# Fitting a nanobody to a nucleotidyltransferase domain

A valine on one of the target's helices sits at the centre of this site, ringed by the nanobody's aromatic and aliphatic side chains. The target is a nucleotidyltransferase domain-containing protein from Pseudomonadota. All structures and binding outcomes here are computed, so experiments might show something different.

Target sequence: MSLEPALSRLKALEGNLRAQGVSSLRLFGSQARNEGGPASDIDVMFDIAPDARFSLFDQARIARQLSELLGAKVDLVPRRSLHPVVKARAEAESITIFG

Starting nanobody: QVQLQESGGGLVQPGGSLRLSCAASGDFSSLYGVGWYRQAPGHQRELVAVKYDNGITTYTESVKGRFTISRDNARKMVYLQMNSLKPEDTAVYYCNAVRLLGGYRYSDAYSYWGQGTQVTVSS

Predicted starting complex, target first:
Amino acid sequence: MSLEPALSRLKALEGNLRAQGVSSLRLFGSQARNEGGPASDIDVMFDIAPDARFSLFDQARIARQLSELLGAKVDLVPRRSLHPVVKARAEAESITIFG
Amino acid sequence: QVQLQESGGGLVQPGGSLRLSCAASGDFSSLYGVGWYRQAPGHQRELVAVKYDNGITTYTESVKGRFTISRDNARKMVYLQMNSLKPEDTAVYYCNAVRLLGGYRYSDAYSYWGQGTQVTVSS
């Protein structure tokens, strides 16, 4: 799937994701740099709303949901879990979907 | 597996320049990123600048346009050129290198640290 349809589909899911406790969503990595091939994983990072109860089961469910939506494997990563050096690059190259 | 040694710190007047150097020994070739942190008295250590394996550089906002990071892979050196220095830049500067464990960029990361070099910008 090319970049523009992926961004549009992810944006359309904003309300659903917010209801699940996601306060922001950003595409990063090779797809955000327009360097990903058709078989490349899609890297997505997110923030959890401050008062949300959010578990590893929730994260896994959302990753599956996004993978089905985009027809490709989605690596869903909490921004708070990134090493500072990794986070700095991810943020510099990212495309904001919402938040 | 990587040792880092900083040099080039010192005392400088506001508006002045310094060039920090970081000599690496050990396995330099597979580092995800190399860069600089700083820590002022009473503050937490903060990320200043990083040069990544794909050539991207990042800078904290307060130093953009004034600091330039560079990397010489053949000599295993990392540099931080600091121009237009301000008293607020006074800190111990640490060279840092990051390796991703297991080859997957988001699974785990390990940091190597230098001993630090003092930069003092006196008014």

Numbering runs sequentially along each chain, with no antibody scheme. The central valine is target Val85, flanked by His83 in a loop and by Val86, Ala88 and Arg89 along the helix. The binder meets them with its framework and its binding loops, CDR1, CDR2 and CDR3. Every replacement is made in the binder, starting from the best design so far.

## Step 1

Q: What would you anticipate from isoleucine in place of Thr58, arginine in place of Leu100 and leucine in place of Tyr106?

A: A large predicted decline. Originally, Thr58 in CDR2 rests on target Ala88, while in CDR3 Leu100 grazes target Val86 and Tyr106 covers target Phe28, Asp43 and Val86. The variant cannot be placed reliably. Losing the aromatic cover may hurt, as may a charge beside a valine.

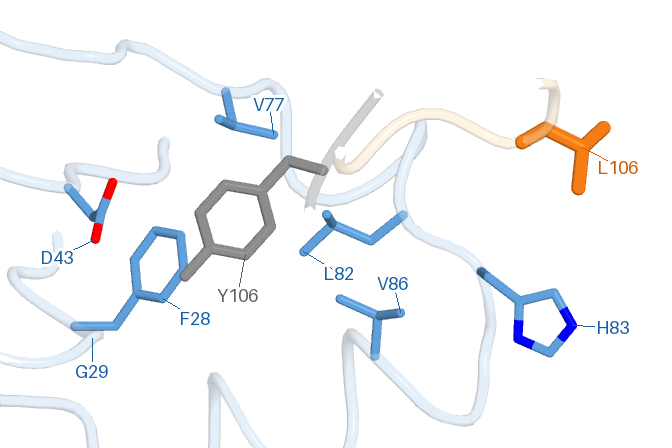
Leucine (orange) in place of Tyr106 (gray), with target residues including Phe28, Asp43 and Val86 in blue. Throughout, dashed lines are the polar contacts of just the one model drawn; a bond that most other predictions lack is treated as absent in the text.

## Step 2

Q: Is methionine in place of Tyr32, with serine in place of Val98, a gain, a loss or neutral?

A: A large predicted loss. Tyr32 in CDR1 lies against target Val85, Val86 and Arg89, and Val98 in CDR3 against target His83 and Val85. No dependable complex emerges, perhaps because flexible methionine and small, polar serine enclose the central valine poorly.

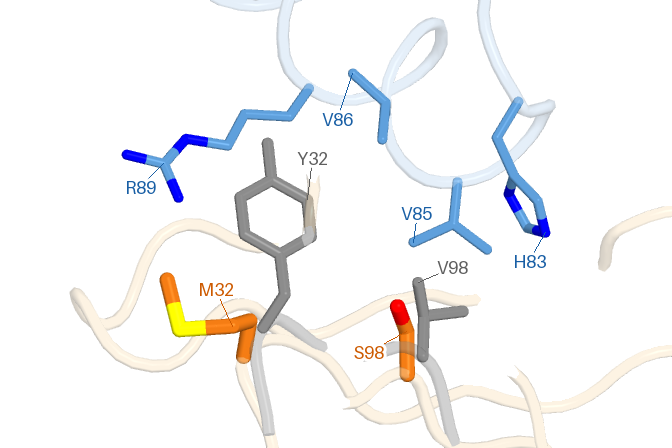
Methionine in place of Tyr32 and serine in place of Val98, with target His83, Val85, Val86 and Arg89.

## Step 3

Q: Does aspartate in place of Asn54, with tyrosine in place of Arg105, make a stronger binder than the best design so far?

A: Yes, it is predicted to be stronger, and both replacements are kept. Asn54 in CDR2 simply leans on target Arg89, whereas the similarly sized, negatively charged aspartate forms a salt bridge with it. Position 105 in CDR3 has no lasting contact before or after. The bridge is a plausible explanation, though neither change is tested alone.

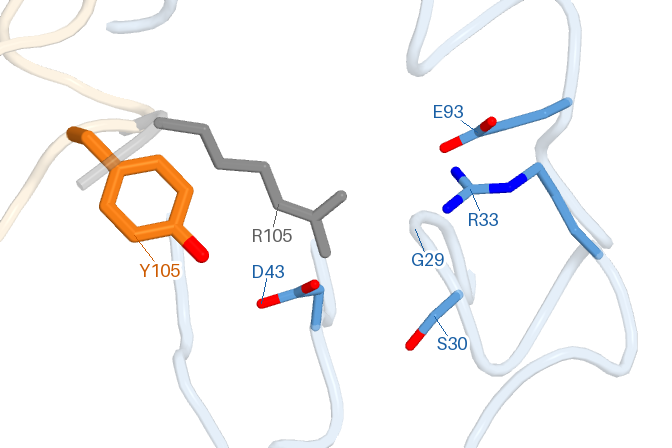
Tyrosine in place of Arg105, with target Ser30, Arg33 and Asp43.

## Step 4

Q: Is isoleucine in place of Tyr52, with histidine in place of Ser111, expected to enhance or reduce affinity?

A: It is expected to reduce it sharply. Tyr52 in CDR2 lies against target Val85 and Arg89 and hydrogen-bonds to their backbone, while Ser111 in CDR3 hydrogen-bonds to target His83. The variant's placement is uncertain. Isoleucine lacks tyrosine's reach, and histidine may be too bulky for serine's spot.

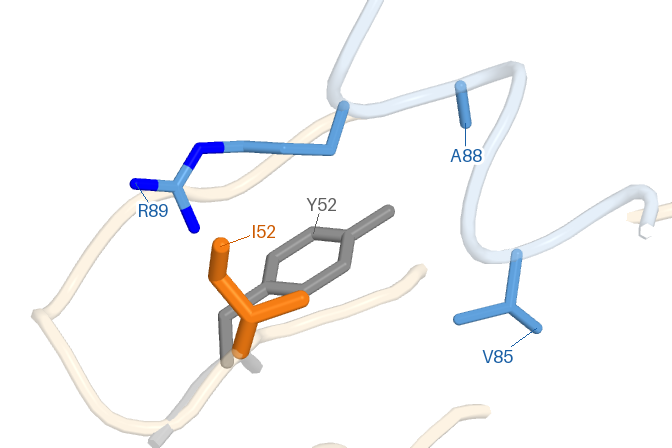
Isoleucine in place of Tyr52, with target Val85, Ala88 and Arg89.

## Step 5

Q: What's the verdict on leucine in place of Asp54 and proline in place of Leu100?

A: Unfavourable, with much weaker predicted binding and no trustworthy structure. Leucine cannot keep the salt bridge to target Arg89. Leu100 only brushes target Val86, but proline restricts the backbone and could distort CDR3.

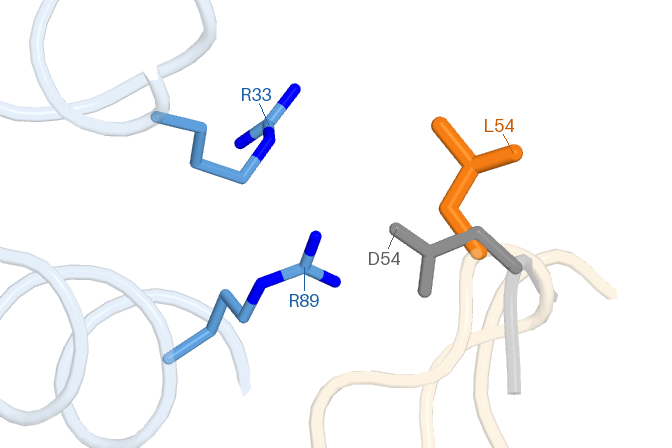
Leucine in place of Asp54, with target Arg33 and Arg89.

## Step 6

Q: What would you anticipate from valine in place of Tyr32 and asparagine in place of Ser107?

A: A steep decline in modelled binding. Tyr32 covers target Val85 and Val86, whereas Ser107 in CDR3 hardly reaches target Ser81. That makes the lost ring the likelier cause, although there is no reliable complex to inspect.

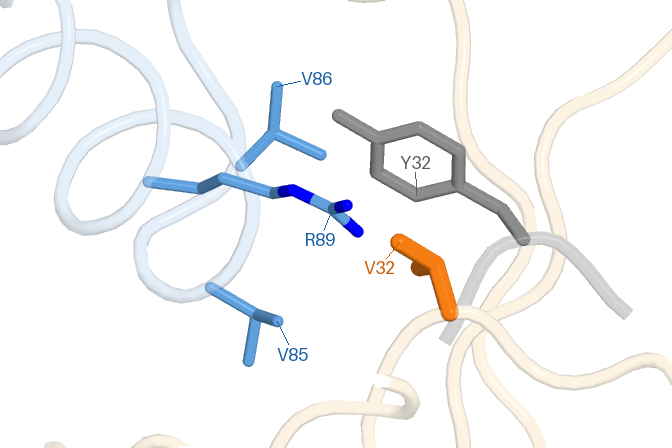
Valine in place of Tyr32, with target Val85, Val86 and Arg89.

## Step 7

Q: How would you label isoleucine in place of Val50 with glutamine in place of Ser111: gain, loss or neutral?

A: A heavy computed loss. Val50 in CDR2 touches target Val85, and Ser111 bonds to target His83. Both replacements preserve the general chemistry but add length, so crowding may be why the variant finds no convincing fit.

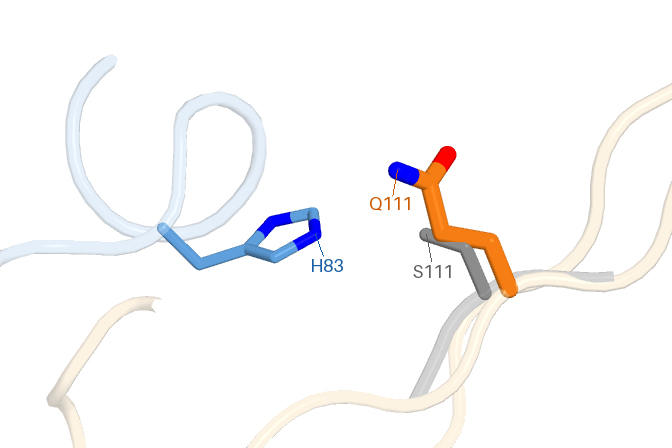
Glutamine in place of Ser111, with target His83.

## Step 8

Q: Is the binder stronger with tryptophan in place of Tyr32, aspartate in place of Ile56 and serine in place of Val98?

A: No, it is predicted to be far weaker. Tyr32 and Val98 together cover target His83, Val85 and Val86, and Ile56 in CDR2 lies along target Arg89. The new contacts cannot be trusted. Aspartate could in principle pair with the arginine, but disturbed hydrophobic packing may outweigh any such benefit.

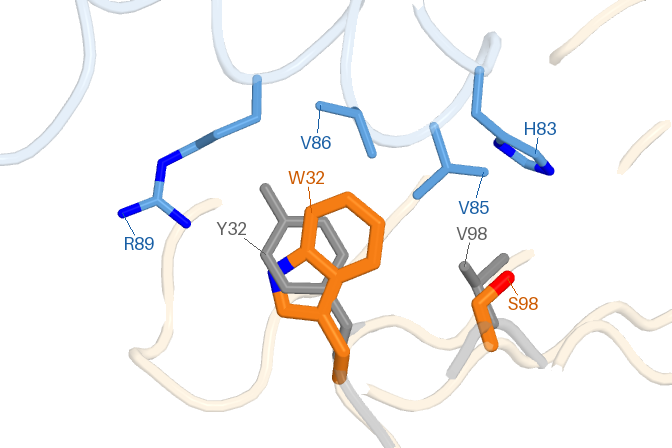
Tryptophan in place of Tyr32 and serine in place of Val98, with target His83, Val85, Val86 and Arg89.

## Step 9

Q: Should proline in place of Tyr106, with aspartate in place of Ser111, enhance or reduce affinity?

A: It is expected to enhance it, and both are carried forward. Tyr106 had covered target Phe28, Asp43 and Val86 and hydrogen-bonded to Asp43. Proline instead sits against target His83, while binder Tyr104 takes over the contacts with target Phe28 and Asp43, hydrogen bond included. Asp111 keeps serine's bond to target His83 and also presses against it. CDR3 seems to rearrange so that the histidine is better enclosed while a tyrosine still serves the neighbouring patch.

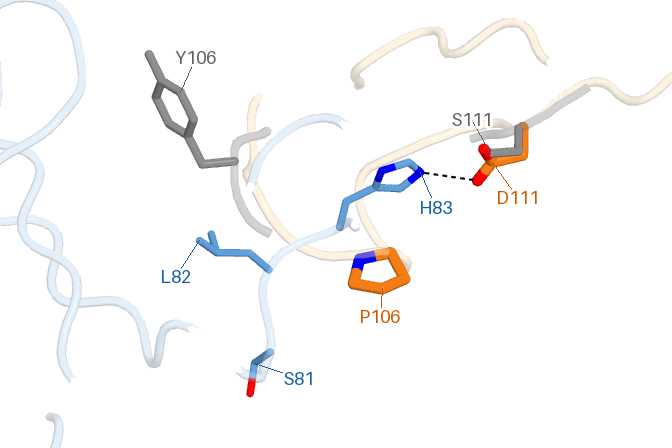
Proline in place of Tyr106 and aspartate in place of Ser111, with target Ser81, Leu82 and His83.

## Step 10

Q: What's the verdict on tyrosine in place of Asp54 and glycine in place of Tyr104?

A: Unfavourable, with weaker predicted binding. Tyr54 trades the salt bridge to target Arg89 for a hydrogen bond and packing. Tyr104 had contacted target Phe28, Asp43, Leu82 and Val86, with a backbone-to-backbone bond to His83, and glycine holds none of these. Binder Tyr105 moves from target Pro78 and Ser81 to Phe28 and Asp43, perhaps cushioning the loss, while Pro106 leaves target His83.

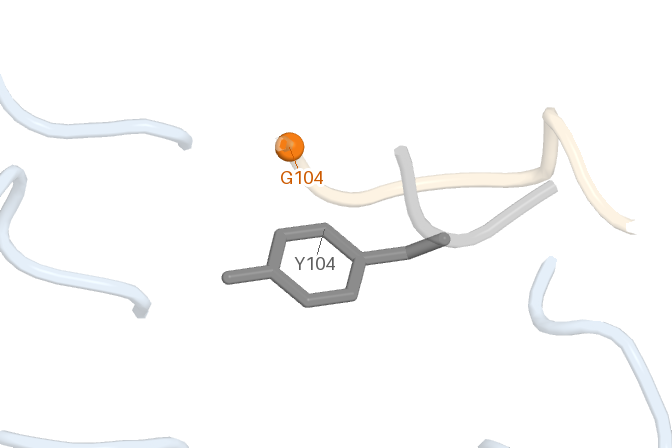
Glycine in place of Tyr104, with no target residue near enough to be drawn.

## Step 11

Q: If you try tryptophan in place of Pro106 and leucine in place of Asp111, what do you anticipate?

A: A large predicted decline, with no well-defined complex. Both original residues sit against target His83. Leucine's side chain cannot hydrogen-bond to it, and tryptophan adds bulk while removing proline's constraint on the loop, so either could be responsible.

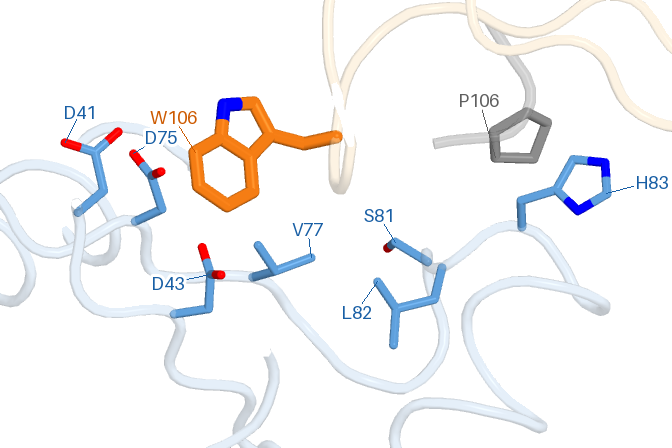
Tryptophan in place of Pro106, with target Asp43, Val77, Leu82 and His83.

## Step 12

Q: Is phenylalanine in place of both Tyr32 and Tyr52 a gain, a loss or neutral?

A: Neutral in the prediction, so the tyrosines stay. Phe32 still covers target Val85 and Val86 and also reaches Arg89. Phe52 loses the backbone hydrogen bonds but lies against target Val85, Ala88 and Arg89. The rings appear to matter more than the hydroxyls, although new contacts from binder Tyr104 to target Asp75 and Val77 could mask a cost.

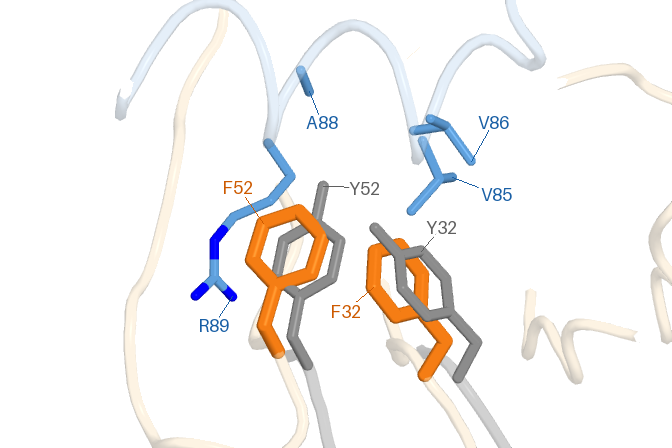
Phenylalanine in place of Tyr32 and Tyr52, with target Val85, Val86, Ala88 and Arg89.

## Step 13

Q: Do tyrosine in place of Asp53, serine in place of Leu101 and aspartate in place of Tyr110 make a stronger binder?

A: Yes, stronger as modelled, and all three are kept. Position 53 in CDR2 gives up a salt bridge to target Arg89, and its tyrosine only skims target Arg33 and Arg89. Positions 101 and 110 in CDR3 have no persistent contact either way, so the local contacts do not explain the gain. The effect may be indirect, since binder Tyr104 now touches target Asp75 and Val77 and hydrogen-bonds to that aspartate.

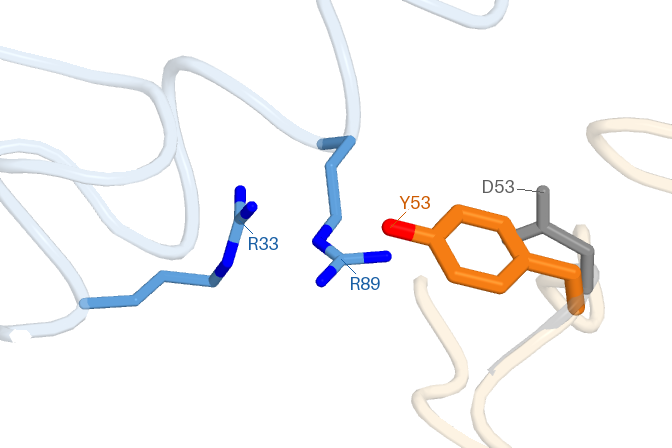
Tyrosine in place of Asp53, with target Arg33 and Arg89.

## Step 14

Q: Is arginine in place of Tyr32, with leucine in place of Tyr52, expected to enhance or reduce affinity?

A: It is expected to reduce it greatly. Both rings flank target Val85, with Tyr32 extending to target Val86 and Tyr52 to target Arg89. The variant has no credible placement. Unlike phenylalanine, these replacements remove the flat aromatic faces, and arginine probably suits the nonpolar valines poorly.

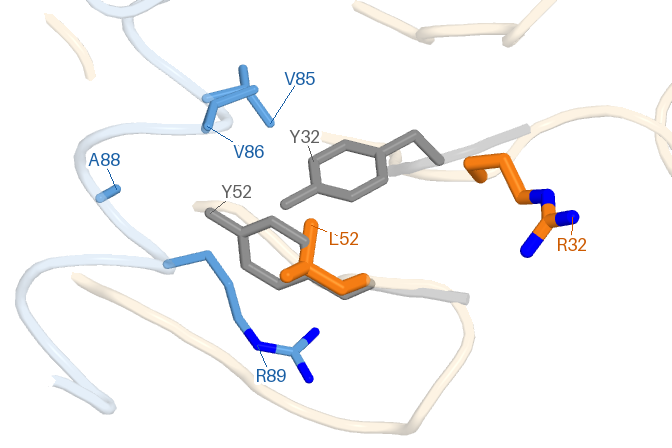
Arginine in place of Tyr32 and leucine in place of Tyr52, with target Val85, Val86, Ala88 and Arg89.

## Step 15

Q: What's the verdict on asparagine in place of Tyr32, proline in place of Val50 and glycine in place of Leu100?

A: Very unfavourable for predicted binding. Val50 meets target Val85, Leu100 now rests on target Val86, and Tyr32 spans both. No reliable arrangement is found, plausibly because much of the hydrophobic cover for these valines disappears at once.

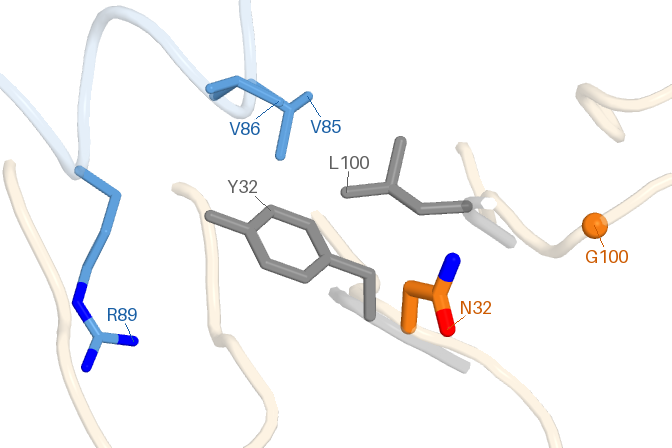
Asparagine in place of Tyr32 and glycine in place of Leu100, with target Val85, Val86 and Arg89.

## Step 16

Q: What would you anticipate from tyrosine in place of both Thr58 and Pro106?

A: A predicted decline. Position 58 stays on target Ala88, but position 106 shifts from target His83 to Leu82. Binder Tyr104 also loses its bond to target Asp75 and its contact with Val77, suggesting that proline helps hold this arrangement of CDR3, though Tyr58 may contribute to the decline.

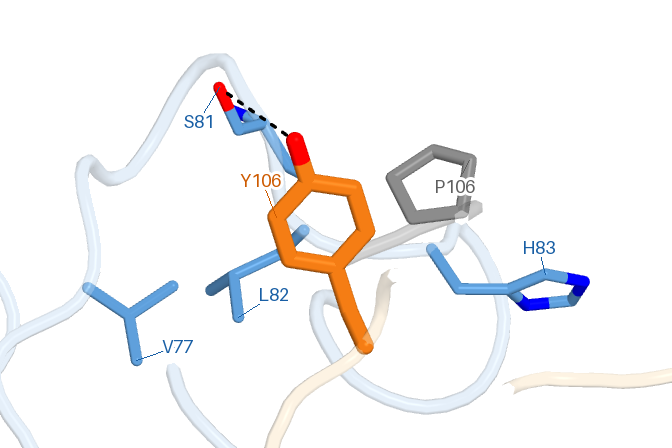
Tyrosine in place of Pro106, with target Val77, Ser81, Leu82 and His83.

## Step 17

Q: Does leucine in place of Asp54, with arginine in place of Tyr105, count as a gain, a loss or neutral?

A: A large computed loss, leaving the binding geometry unresolved. Leucine again removes the charge that pairs with target Arg89. Tyr105, which had no lasting contact when introduced, by now lies on target Val77, Pro78 and Ser81, so restoring arginine may carry its own cost.

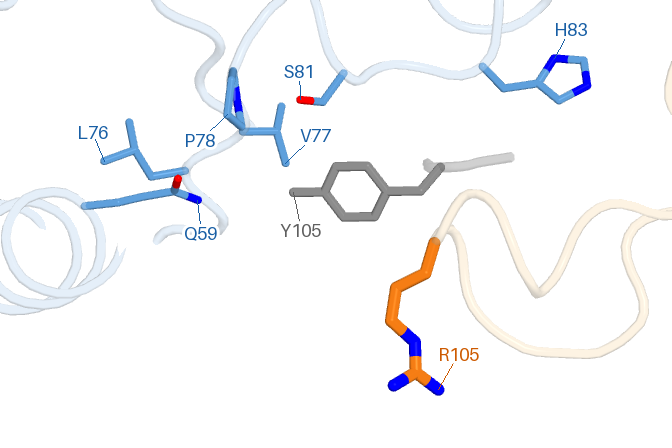
Arginine in place of Tyr105, with target Val77, Pro78 and Ser81.

## Step 18

Q: Does phenylalanine in place of Tyr32, with asparagine in place of Leu100, beat the best design so far?

A: No, it is predicted to bind far more weakly. Phe32 stays on target Val85 and Val86, but polar Asn100 loses leucine's contact with the latter. Binder Tyr104 loses its bonds to target Asp43 and Asp75 as binder Tyr105 moves onto target Phe28, Asp43 and Leu82. Asparagine is the likelier cause, since Phe32 is tolerated in step 12, albeit in a different background.

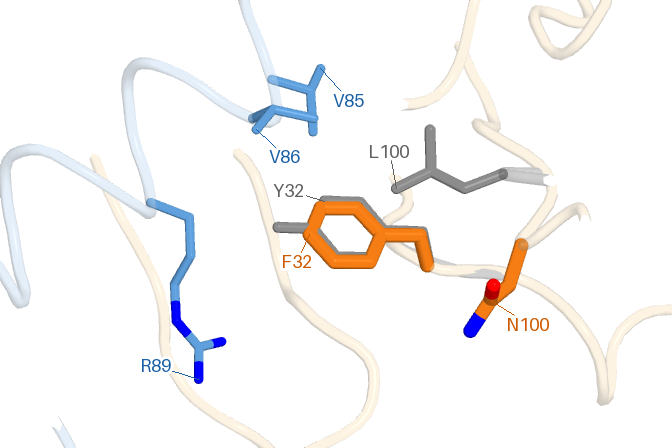
Phenylalanine in place of Tyr32 and asparagine in place of Leu100, with target Val85, Val86 and Arg89.

## Step 19

Q: Should arginine in place of both Tyr32 and Pro106 enhance or reduce affinity?

A: It is expected to reduce it severely. Arg32 lets go of target Val85 and Val86, while Arg106 exchanges target His83 for a salt bridge with Asp75. Binder Tyr104 leaves target Phe28 and Asp43, though binder Tyr105 picks up target Phe28 and Val86. The new bridge apparently cannot repay the lost packing.

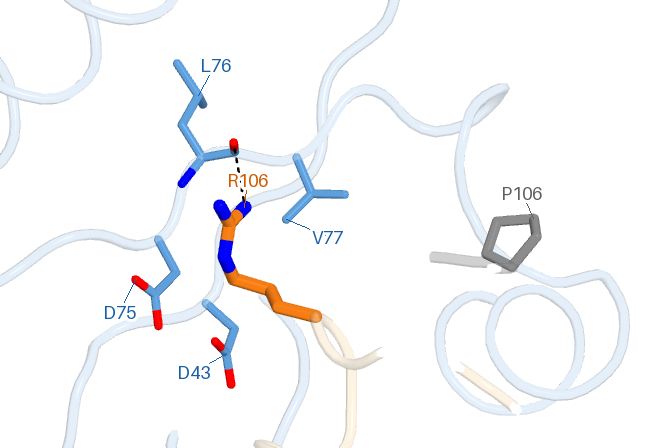
Arginine in place of Pro106, with target Asp43, Asp75, Leu76 and Val77.

## The resulting design

The overall best comes from step 13 and is predicted to bind far better than the start, with a confidently modelled interface. It carries Asp54 and Tyr105 from step 3, Pro106 and Asp111 from step 9, and Tyr53, Ser101 and Asp110 from step 13.

Final nanobody: QVQLQESGGGLVQPGGSLRLSCAASGDFSSLYGVGWYRQAPGHQRELVAVKYYDGITTYTESVKGRFTISRDNARKMVYLQMNSLKPEDTAVYYCNAVRLSGGYYPSDADDYWGQGTQVTVSS

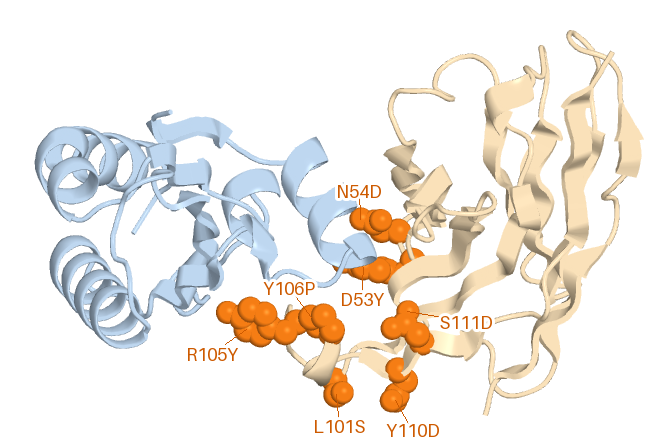
The whole final complex, with the target pale blue, the binder pale orange and side chains that differ from the start as orange spheres.

## What this target wants

The predictions favour a hydrophobic collar around target Val85 and Val86, made of tyrosine or phenylalanine at binder positions 32 and 52 and aliphatic side chains at 47, 50, 98 and 100. Beside it, they favour binder Asp54 paired with target Arg89. At target His83, they favour binder Pro106 together with a short hydrogen-bonding residue such as Asp111. Binder Tyr104 suits the mixed patch of target Phe28, Asp43, Asp75 and Val77 by offering both a ring and a hydroxyl, while binder Tyr105 covers target Pro78 and Ser81.

Because the replacements come in groups, these individual preferences remain inferences. With that caution, the predictions argue against removing the rings at binder positions 32, 52 and 104, putting polar residues at 98 or 100, neutralising Asp54, or placing a bulkier side chain at 111.